The target is signal peptidase I from Chloroflexota.

Target sequence: MLKNLFNQKINIIEKSMEPSLLNGSSIIMRKIIFFYKPKRFDIVHFKNNKKNLIKRVVGLSNETIQVRKGILIINGKRISENYISRNHIFDFPEIVIGKGELFVMGDSRKISIDSRKFGPVKTKNILSFYRF

Starting nanobody, numbered sequentially along the chain: QVQLQESGGGLVQTGGSLRLSCKASGRTFSRYTMAWSRQAPGKQREFVASIPPNGDLAYYSGSVKGRFTVSRDNAKETVYLQMNDLKPEDSAVYYCAAARGSSFLGNLKKYDYWGRGTQVTVSS

The two are predicted to dock like this:
């Protein structure tokens, strides 16, 4: 009813967010009508190169982000990632996240193709989100 | 620190409905993501549904989509599972679970608190 005006159901047909989002499952997400104000760890739905993707927001606008020795570091500070397996954390060098951009990663770090490969995404391209 | 007690299970015919409840006691129910899981004899526990603290962004397994609805009432410290169009394969012990700060959704290994379960049996 009223919730359907602002929400959408998304069927998960991929494995990049496992084990958090299981292949074959469905998630109710909040549609972005006017402005999306990102919060770290939101799950977002967006288009990238005409593909619909679902990823987790890990880095926010104007931050630096890296993974070193399996540890997420944002603006030089260690950030806990309780939603992933530590056995599948891969290092990457420091990246500067621009204004109005987000750094997104899948929870299945080994198989996900995300901002580690295609760079930060524009906040204005986010179509819907799930907030904890 | 949080104790969970399920109720509302029972025997129901195929196509029928049941509503499960899970009463929470302890601190700060409104900060917890609540989930339902189930376990049939001889099978592994499987994720059913979860609902975050704000109550309106639910997440469902593929096996129950369209038939089950999870909801919560934070004032009553209770989470619900409305189960419609029940099938024999839905027969299981249903468990309520809670996780604080819940970035985990369907990952049952990350849920900290578990109820004792309630039996649901769906007859042919």
């Amino acid at each position: 009813m009223l919730k359907n005006l602002f929400n959408q159901k998304i069927n998960i047909i991929e494995k990049s967010m496992e084990p958090s989002l299981l292949n074959g499952s469905s998630i109710i997400m909040r549609k972005i009508i006017f402005f999306y104000k990102p919060k770290r760890f939101d799950i977002v739905h967006f288009k990238n190169n005409k593909k619909n993707l679902i990823k987790r927001v890990v880095g926010l606008s104007n931050e630096t982000i890296q993974v070193r020795k399996g540890i997420l570091i944002i603006n030089g500070k260690r950030i806990s990632e309780n939603y992933i397996s530590r056995n599948h954390i891969f290092d990457f060098p420091e990246i500067v996240i621009g204004k109005g951009e987000l750094f997104v990663m899948g929870d299945s770090r080994k198989i996900s193709i995300d901002s580690r490969k295609f760079g930060p995404v524009k906040t204005k391209n986010i179509l819907s989100f799930y907030r904890f | 620190q949080v104790q969970l007690q399920e109720s509302g299970g029972g025997l129901v015919q195929t196509g029928g409905s049941l509503r499960l409840s899970c009463k929470a006691s302890g601190r700060t129910f409104s900060r917890y993501t609540m989930a339902w899981s189930r376990q049939a004899p001889g099978k592994q526990r499987e994720f059913v549904a979860s609902i975050p603290p704000n109550g309106d962004l639910a997440y469902y397994s593929g096996s129950v989509k369209g038939r089950f609805t999870v909801s919560r009432d934070n004032a009553k410290e209770t989470v619900y599972l409305q189960m419609n169009d029940l099938k024999p394969e839905d027969s299981a012990v249903y468990y309520c679970a809670a996780a604080r700060g819940s970035s985990f959704l369907g990952n049952l290994k990350k849920y900290d608190y578990w109820g004792r379960g309630t039996q649901v049996t769906v007859s042919s």

All structures and outcomes here are computed, not measured.

What happens when the binder takes three changes at once: Asn54 to Asp, Asp56 to Tyr and Gly106 to Arg? In CDR2, Asn54 grazes target Arg131 and Asp56 forms a salt bridge with target Arg30. In CDR3, Gly106 hydrogen-bonds backbone to backbone with target Ser20. The variant ranks far worse than the starting design, which remains the reference, the best design so far. No reliable pose emerges, and blame cannot be assigned to any one change.

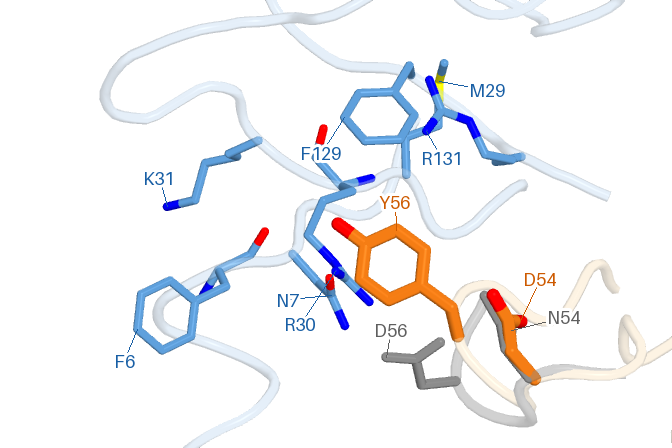
Asp56 to Tyr and Asn54 to Asp, laid onto the starting pose near target Arg30 and Arg131, with old side chains gray, new ones orange and target residues blue. Only one of the repeated predictions is pictured each time, with dashes for its possible hydrogen bonds; only those that persist from model to model count as bonds in the text.

How does Ala58 to Val fare in CDR2, where the binder's backbone pairs with target strand residue Ile28? It is a predicted loss. The pairing survives and framework Lys65 gains a hydrogen bond to target Asn11, but binder Pro52 leaves target Tyr130. A branched side chain may shift the loop.

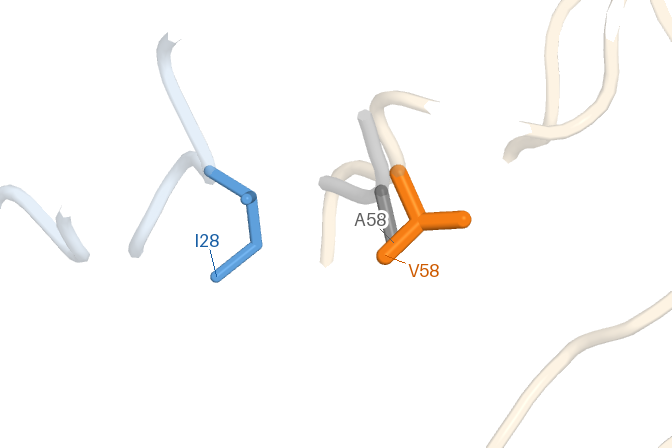
Ala58 to Val beside target Ile28.

What about Leu57 to His? This CDR2 leucine rests against target Ile28, Met29, Arg30 and Tyr130, and its backbone hydrogen-bonds to Tyr130. The change is predicted to diminish binding. Histidine keeps only the Tyr130 contacts, and although CDR3 gains some, binder Ala58 and Tyr60 lose their backbone bonds to target Ile28 and Ser26. A flat, polar ring probably fits this largely nonpolar spot poorly.

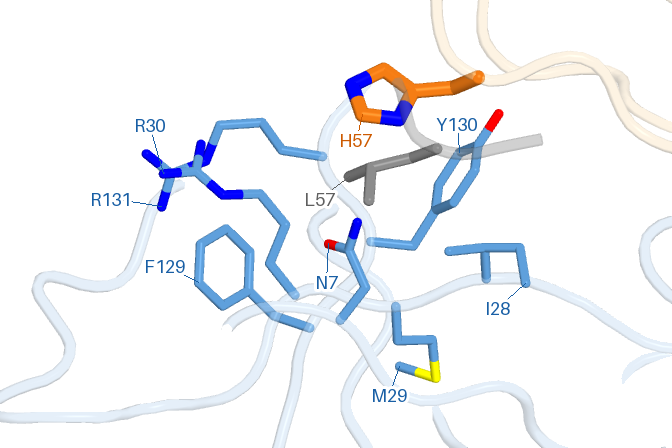
Leu57 to His among target Ile28, Met29, Arg30 and Tyr130.

What does Asp56 to Tyr do alone, at the site of the salt bridge to target Arg30? It ranks better and becomes the reference. The tyrosine lies against target Lys3, and its backbone hydrogen-bonds to target Asn7. These contacts may offset the missing bridge, though binder Phe47 and Leu57 lose some of theirs.

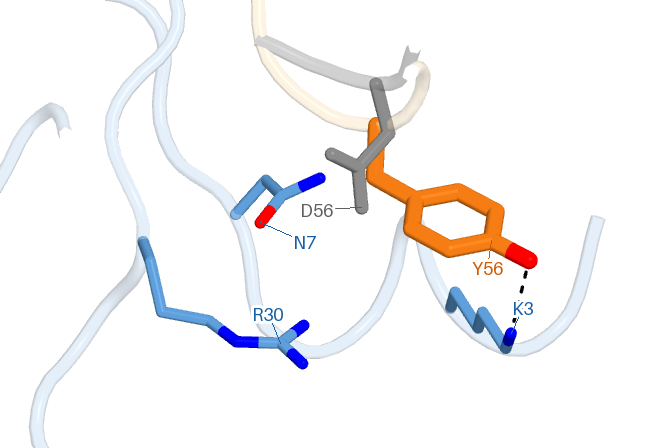
Asp56 to Tyr with target Lys3, Asn7 and Arg30.

How do Pro52 to Ala, Ala58 to Gly and Ser103 to Asn act together? In the reference, Pro52 touches target Tyr130 and Phe132, and Ala58 pairs with and leans on target Ile28. CDR3's Ser103 touches target Tyr83 and bonds through its backbone to target Arg56. The result is a predicted gain, and all three changes carry forward.

Ala52 adds a backbone hydrogen bond to target Tyr130, plausibly because alanine has the amide hydrogen that proline lacks. Gly58 keeps the pairing, and Asn103 also reaches target Phe41. Binder Phe47 and Leu57 recover their contacts, while Tyr56 loses its bond to target Asn7. This round cannot divide the credit.

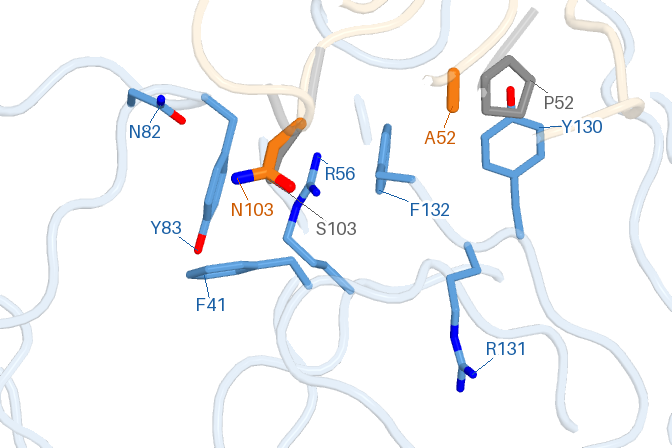
Ser103 to Asn and Pro52 to Ala near target Phe41, Tyr83, Tyr130 and Phe132.

What follows from Gly58 to Ala alone, where the glycine meets target Ile28 only through its backbone? The design ranks worse, so glycine itself contributes. The restored methyl touches Ile28, but binder Ala52 loses its bond to target Tyr130 and its contact with target Phe132. Even a small side chain seems to keep CDR2 from settling.

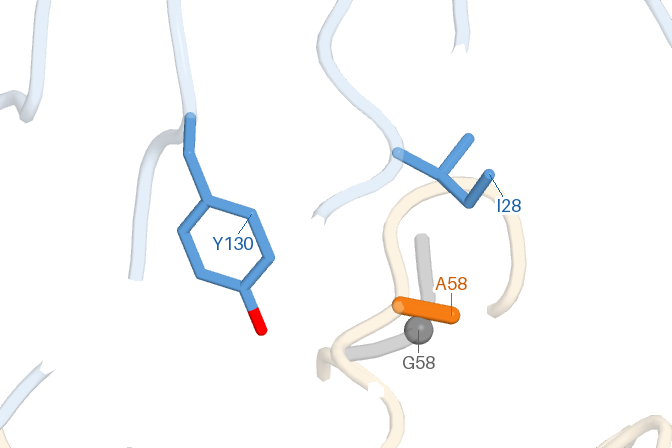
Gly58 to Ala near target Ile28 and Tyr130.

How does Gly106 to Thr affect CDR3, given the glycine's backbone bond to target Ser20? The predicted loss is large, and the binder can no longer be placed with confidence. There may be no room for a side chain here, or the loop may need backbone angles that favor glycine. Either could also explain the first round.

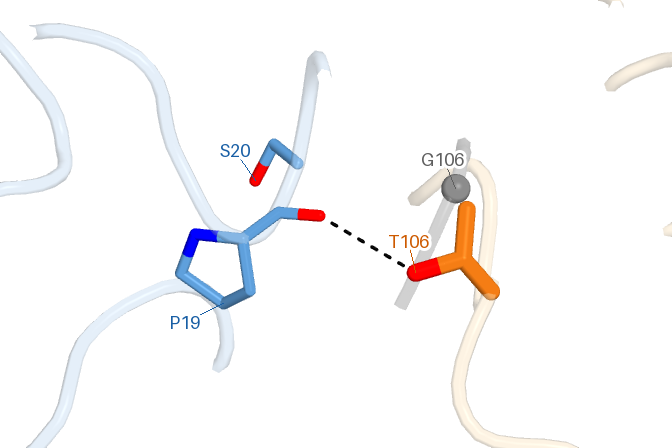
Gly106 to Thr beside target Pro19 and Ser20.

What comes of Pro53 to Met, a CDR2 position that just brushes target Phe132? This is predicted to diminish binding. Methionine sits against Phe132 and CDR3 gains contacts too, so the contacts do not explain the loss. Proline's rigidity may help shape the loop.

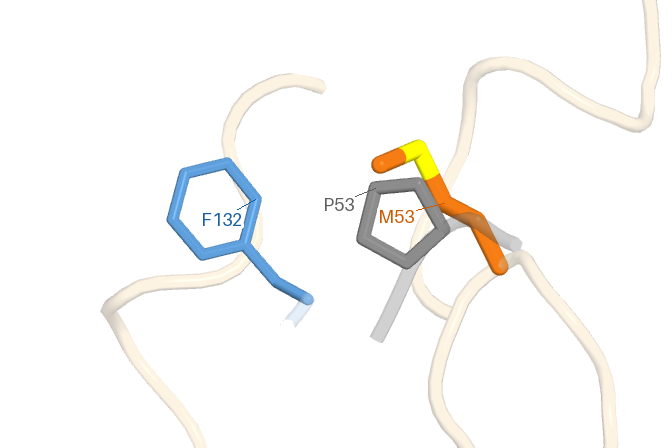
Pro53 to Met beside target Phe132.

Does Tyr56 to Trp matter, now that the tyrosine only skims target Asn7 and Arg30? It ranks about the same, and the reference keeps tyrosine. Tryptophan lies against Arg30, but a larger ring apparently adds little here.

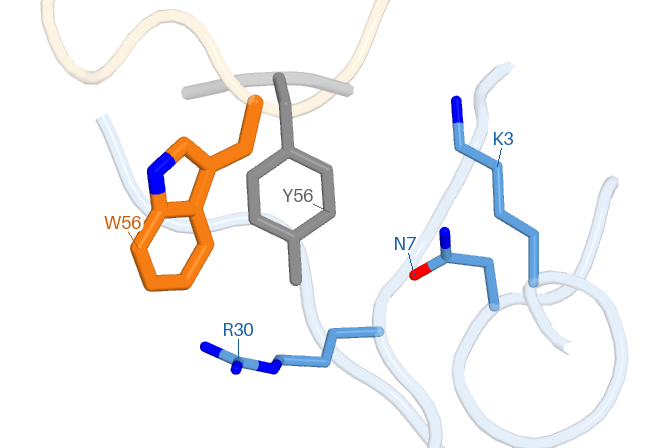
Tyr56 to Trp with target Lys3, Asn7 and Arg30.

And Lys110 to Tyr, where the CDR3 lysine hydrogen-bonds to the backbone of target Asn82? The variant ranks worse. Tyrosine hardly reaches Asn82, and framework Phe47 parts from target Leu22. Lysine's flexible chain and charged tip are probably better suited to a backbone carbonyl.

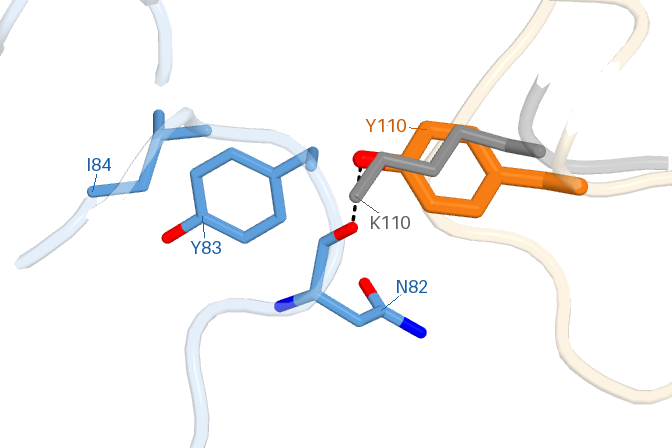
Lys110 to Tyr near target Asn82, Tyr83 and Ile84.

What does Tyr56 to Asp bring, replacing a ring in faint contact with target Asn7 and Arg30? It is predicted to boost binding and gives a new reference. The salt bridge to Arg30 returns. The opposite change also ranked better earlier, so context seems to matter: with positions 52, 58 and 103 changed, tyrosine has lost its own contacts, and the charge pair is likely worth more.

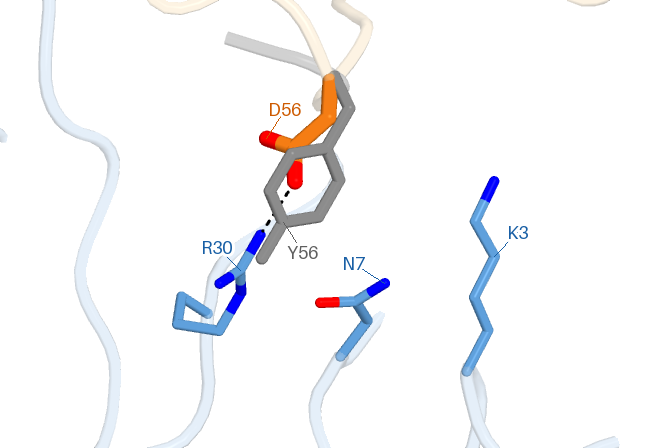
Tyr56 to Asp with target Lys3, Asn7 and Arg30.

How does Gly58 to Met play out at the backbone pairing with target Ile28? A predicted loss follows. Methionine keeps the pairing and touches Ile28, and binder Asp56 gains a backbone bond to target Asn7, but Ala52 loses its hold on target Tyr130 and Phe132. As with valine and alanine, added bulk at 58 appears to cost contacts at 52.

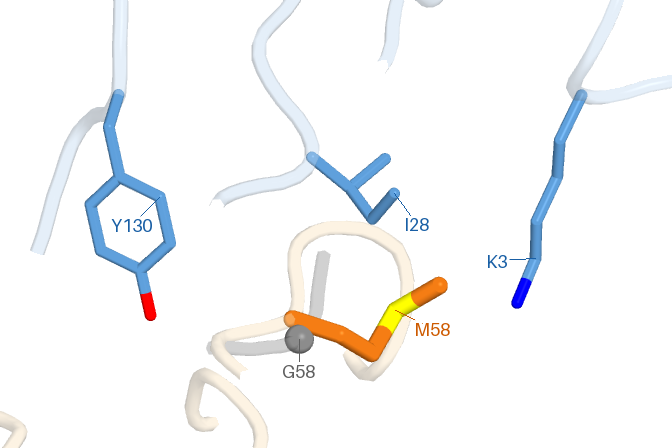
Gly58 to Met near target Ile28 and Tyr130.

What about combining Ala52 to Gly, Tyr59 to Ser and Gly106 to Ile? Ala52 holds target Tyr130 and Phe132, and Gly106 bonds to target Ser20. CDR2's Tyr59 nestles against target Leu21, Ser25, Ser26 and Ile27, hydrogen-bonding to Ser25 and the Leu22 backbone. The combination ranks far worse and yields no dependable pose. Losing Gly106 could be enough, so the costs of the other two changes remain unknown.

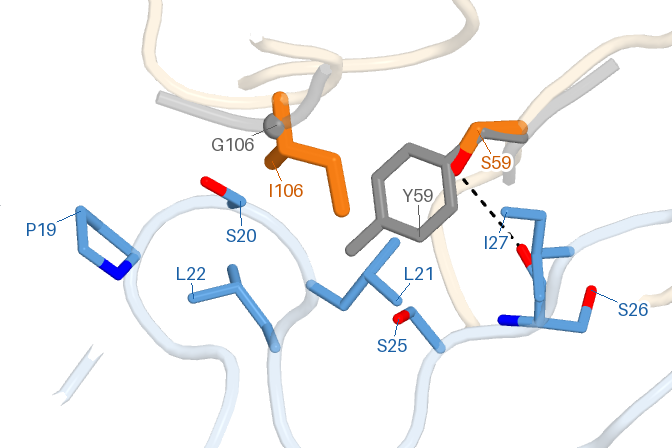
Tyr59 to Ser and Gly106 to Ile along target Pro19 to Leu22 and Ser25 to Ile27.

Where do Asn54 to Ser, Gly58 to Ala and Asn103 to Pro lead? Asn54 grazes target Phe132 and Gly58 pairs with target Ile28, while Asn103 touches target Phe41 and Tyr83 and bonds to target Arg56. Together they are predicted to diminish binding. Ser54 hydrogen-bonds to target Arg30, and Pro103 keeps the old contacts and adds Phe132. Yet binder Ala52 loses the same contacts as with Gly58 to Ala alone, suggesting that this change is at least partly responsible.

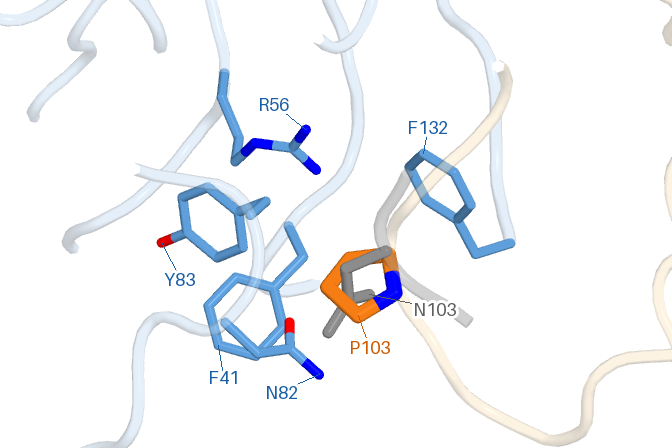
Asn103 to Pro among target Phe41, Arg56, Tyr83 and Phe132.

How does Leu57 to Met fare against the leucine's partners, target Ile28, Met29, Arg30 and Tyr130? It brings a large predicted loss. Methionine touches Ile28, Tyr130 and target Arg131, but gives up Met29, Arg30 and the backbone bond to Tyr130. Binder Ala52 also slips off target Phe132. Since histidine ranks worse too, leucine's branched shape probably matters as well as its nonpolar character.

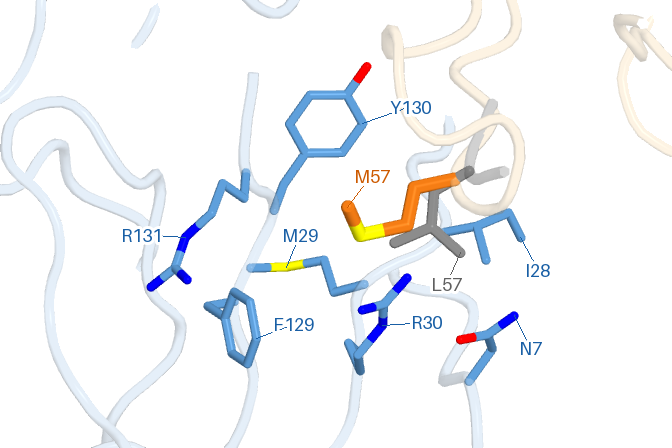
Leu57 to Met among target Ile28, Met29, Arg30, Tyr130 and Arg131.

The best design overall comes from round eleven and differs from the start by Pro52 to Ala, Ala58 to Gly and Ser103 to Asn. It ranks far better than the start, with a confidently predicted interface.

Final sequence: QVQLQESGGGLVQTGGSLRLSCKASGRTFSRYTMAWSRQAPGKQREFVASIAPNGDLGYYSGSVKGRFTVSRDNAKETVYLQMNDLKPEDSAVYYCAAARGSNFLGNLKKYDYWGRGTQVTVSS

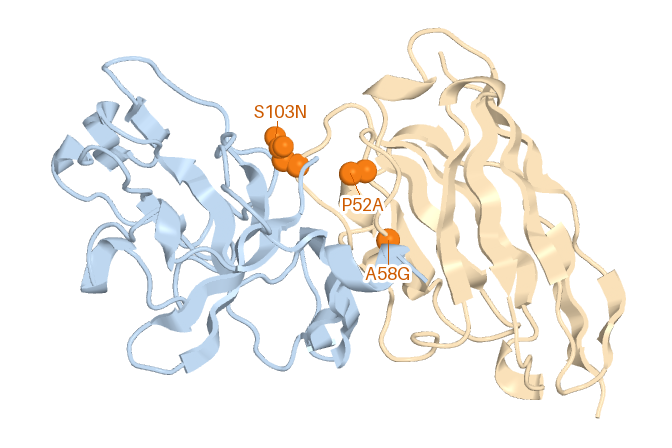
The final complex, with the target pale blue, the binder pale orange and the side chains that differ from the start as orange spheres.

For this target, the predictions favor a binder whose backbone pairs with target Ser26 and Ile28 through Tyr60 and Gly58. Beside that pairing they favor leucine at 57 and, in this setting, an acidic Asp56 facing target Arg30. Binder Ala52 meets target Tyr130 and Phe132, and Tyr59 makes broad contact around target Leu21 and Ser25, though neither is changed alone.

In CDR3, the predictions favor glycine at 106 against target Ser20 and lysine at 110 reaching target Asn82. Binder Asn103 sits by target Phe41 and Tyr83, and nonpolar Leu105 against target Leu21, Tyr130 and Phe132, with their individual worth untested.

The predictions weigh against side chains at binder positions 58 and 106, histidine or methionine at 57, methionine at 53 and tyrosine at 110. Extra contact at one position often comes with lost contact at another, and the favored design keeps both loops closely seated.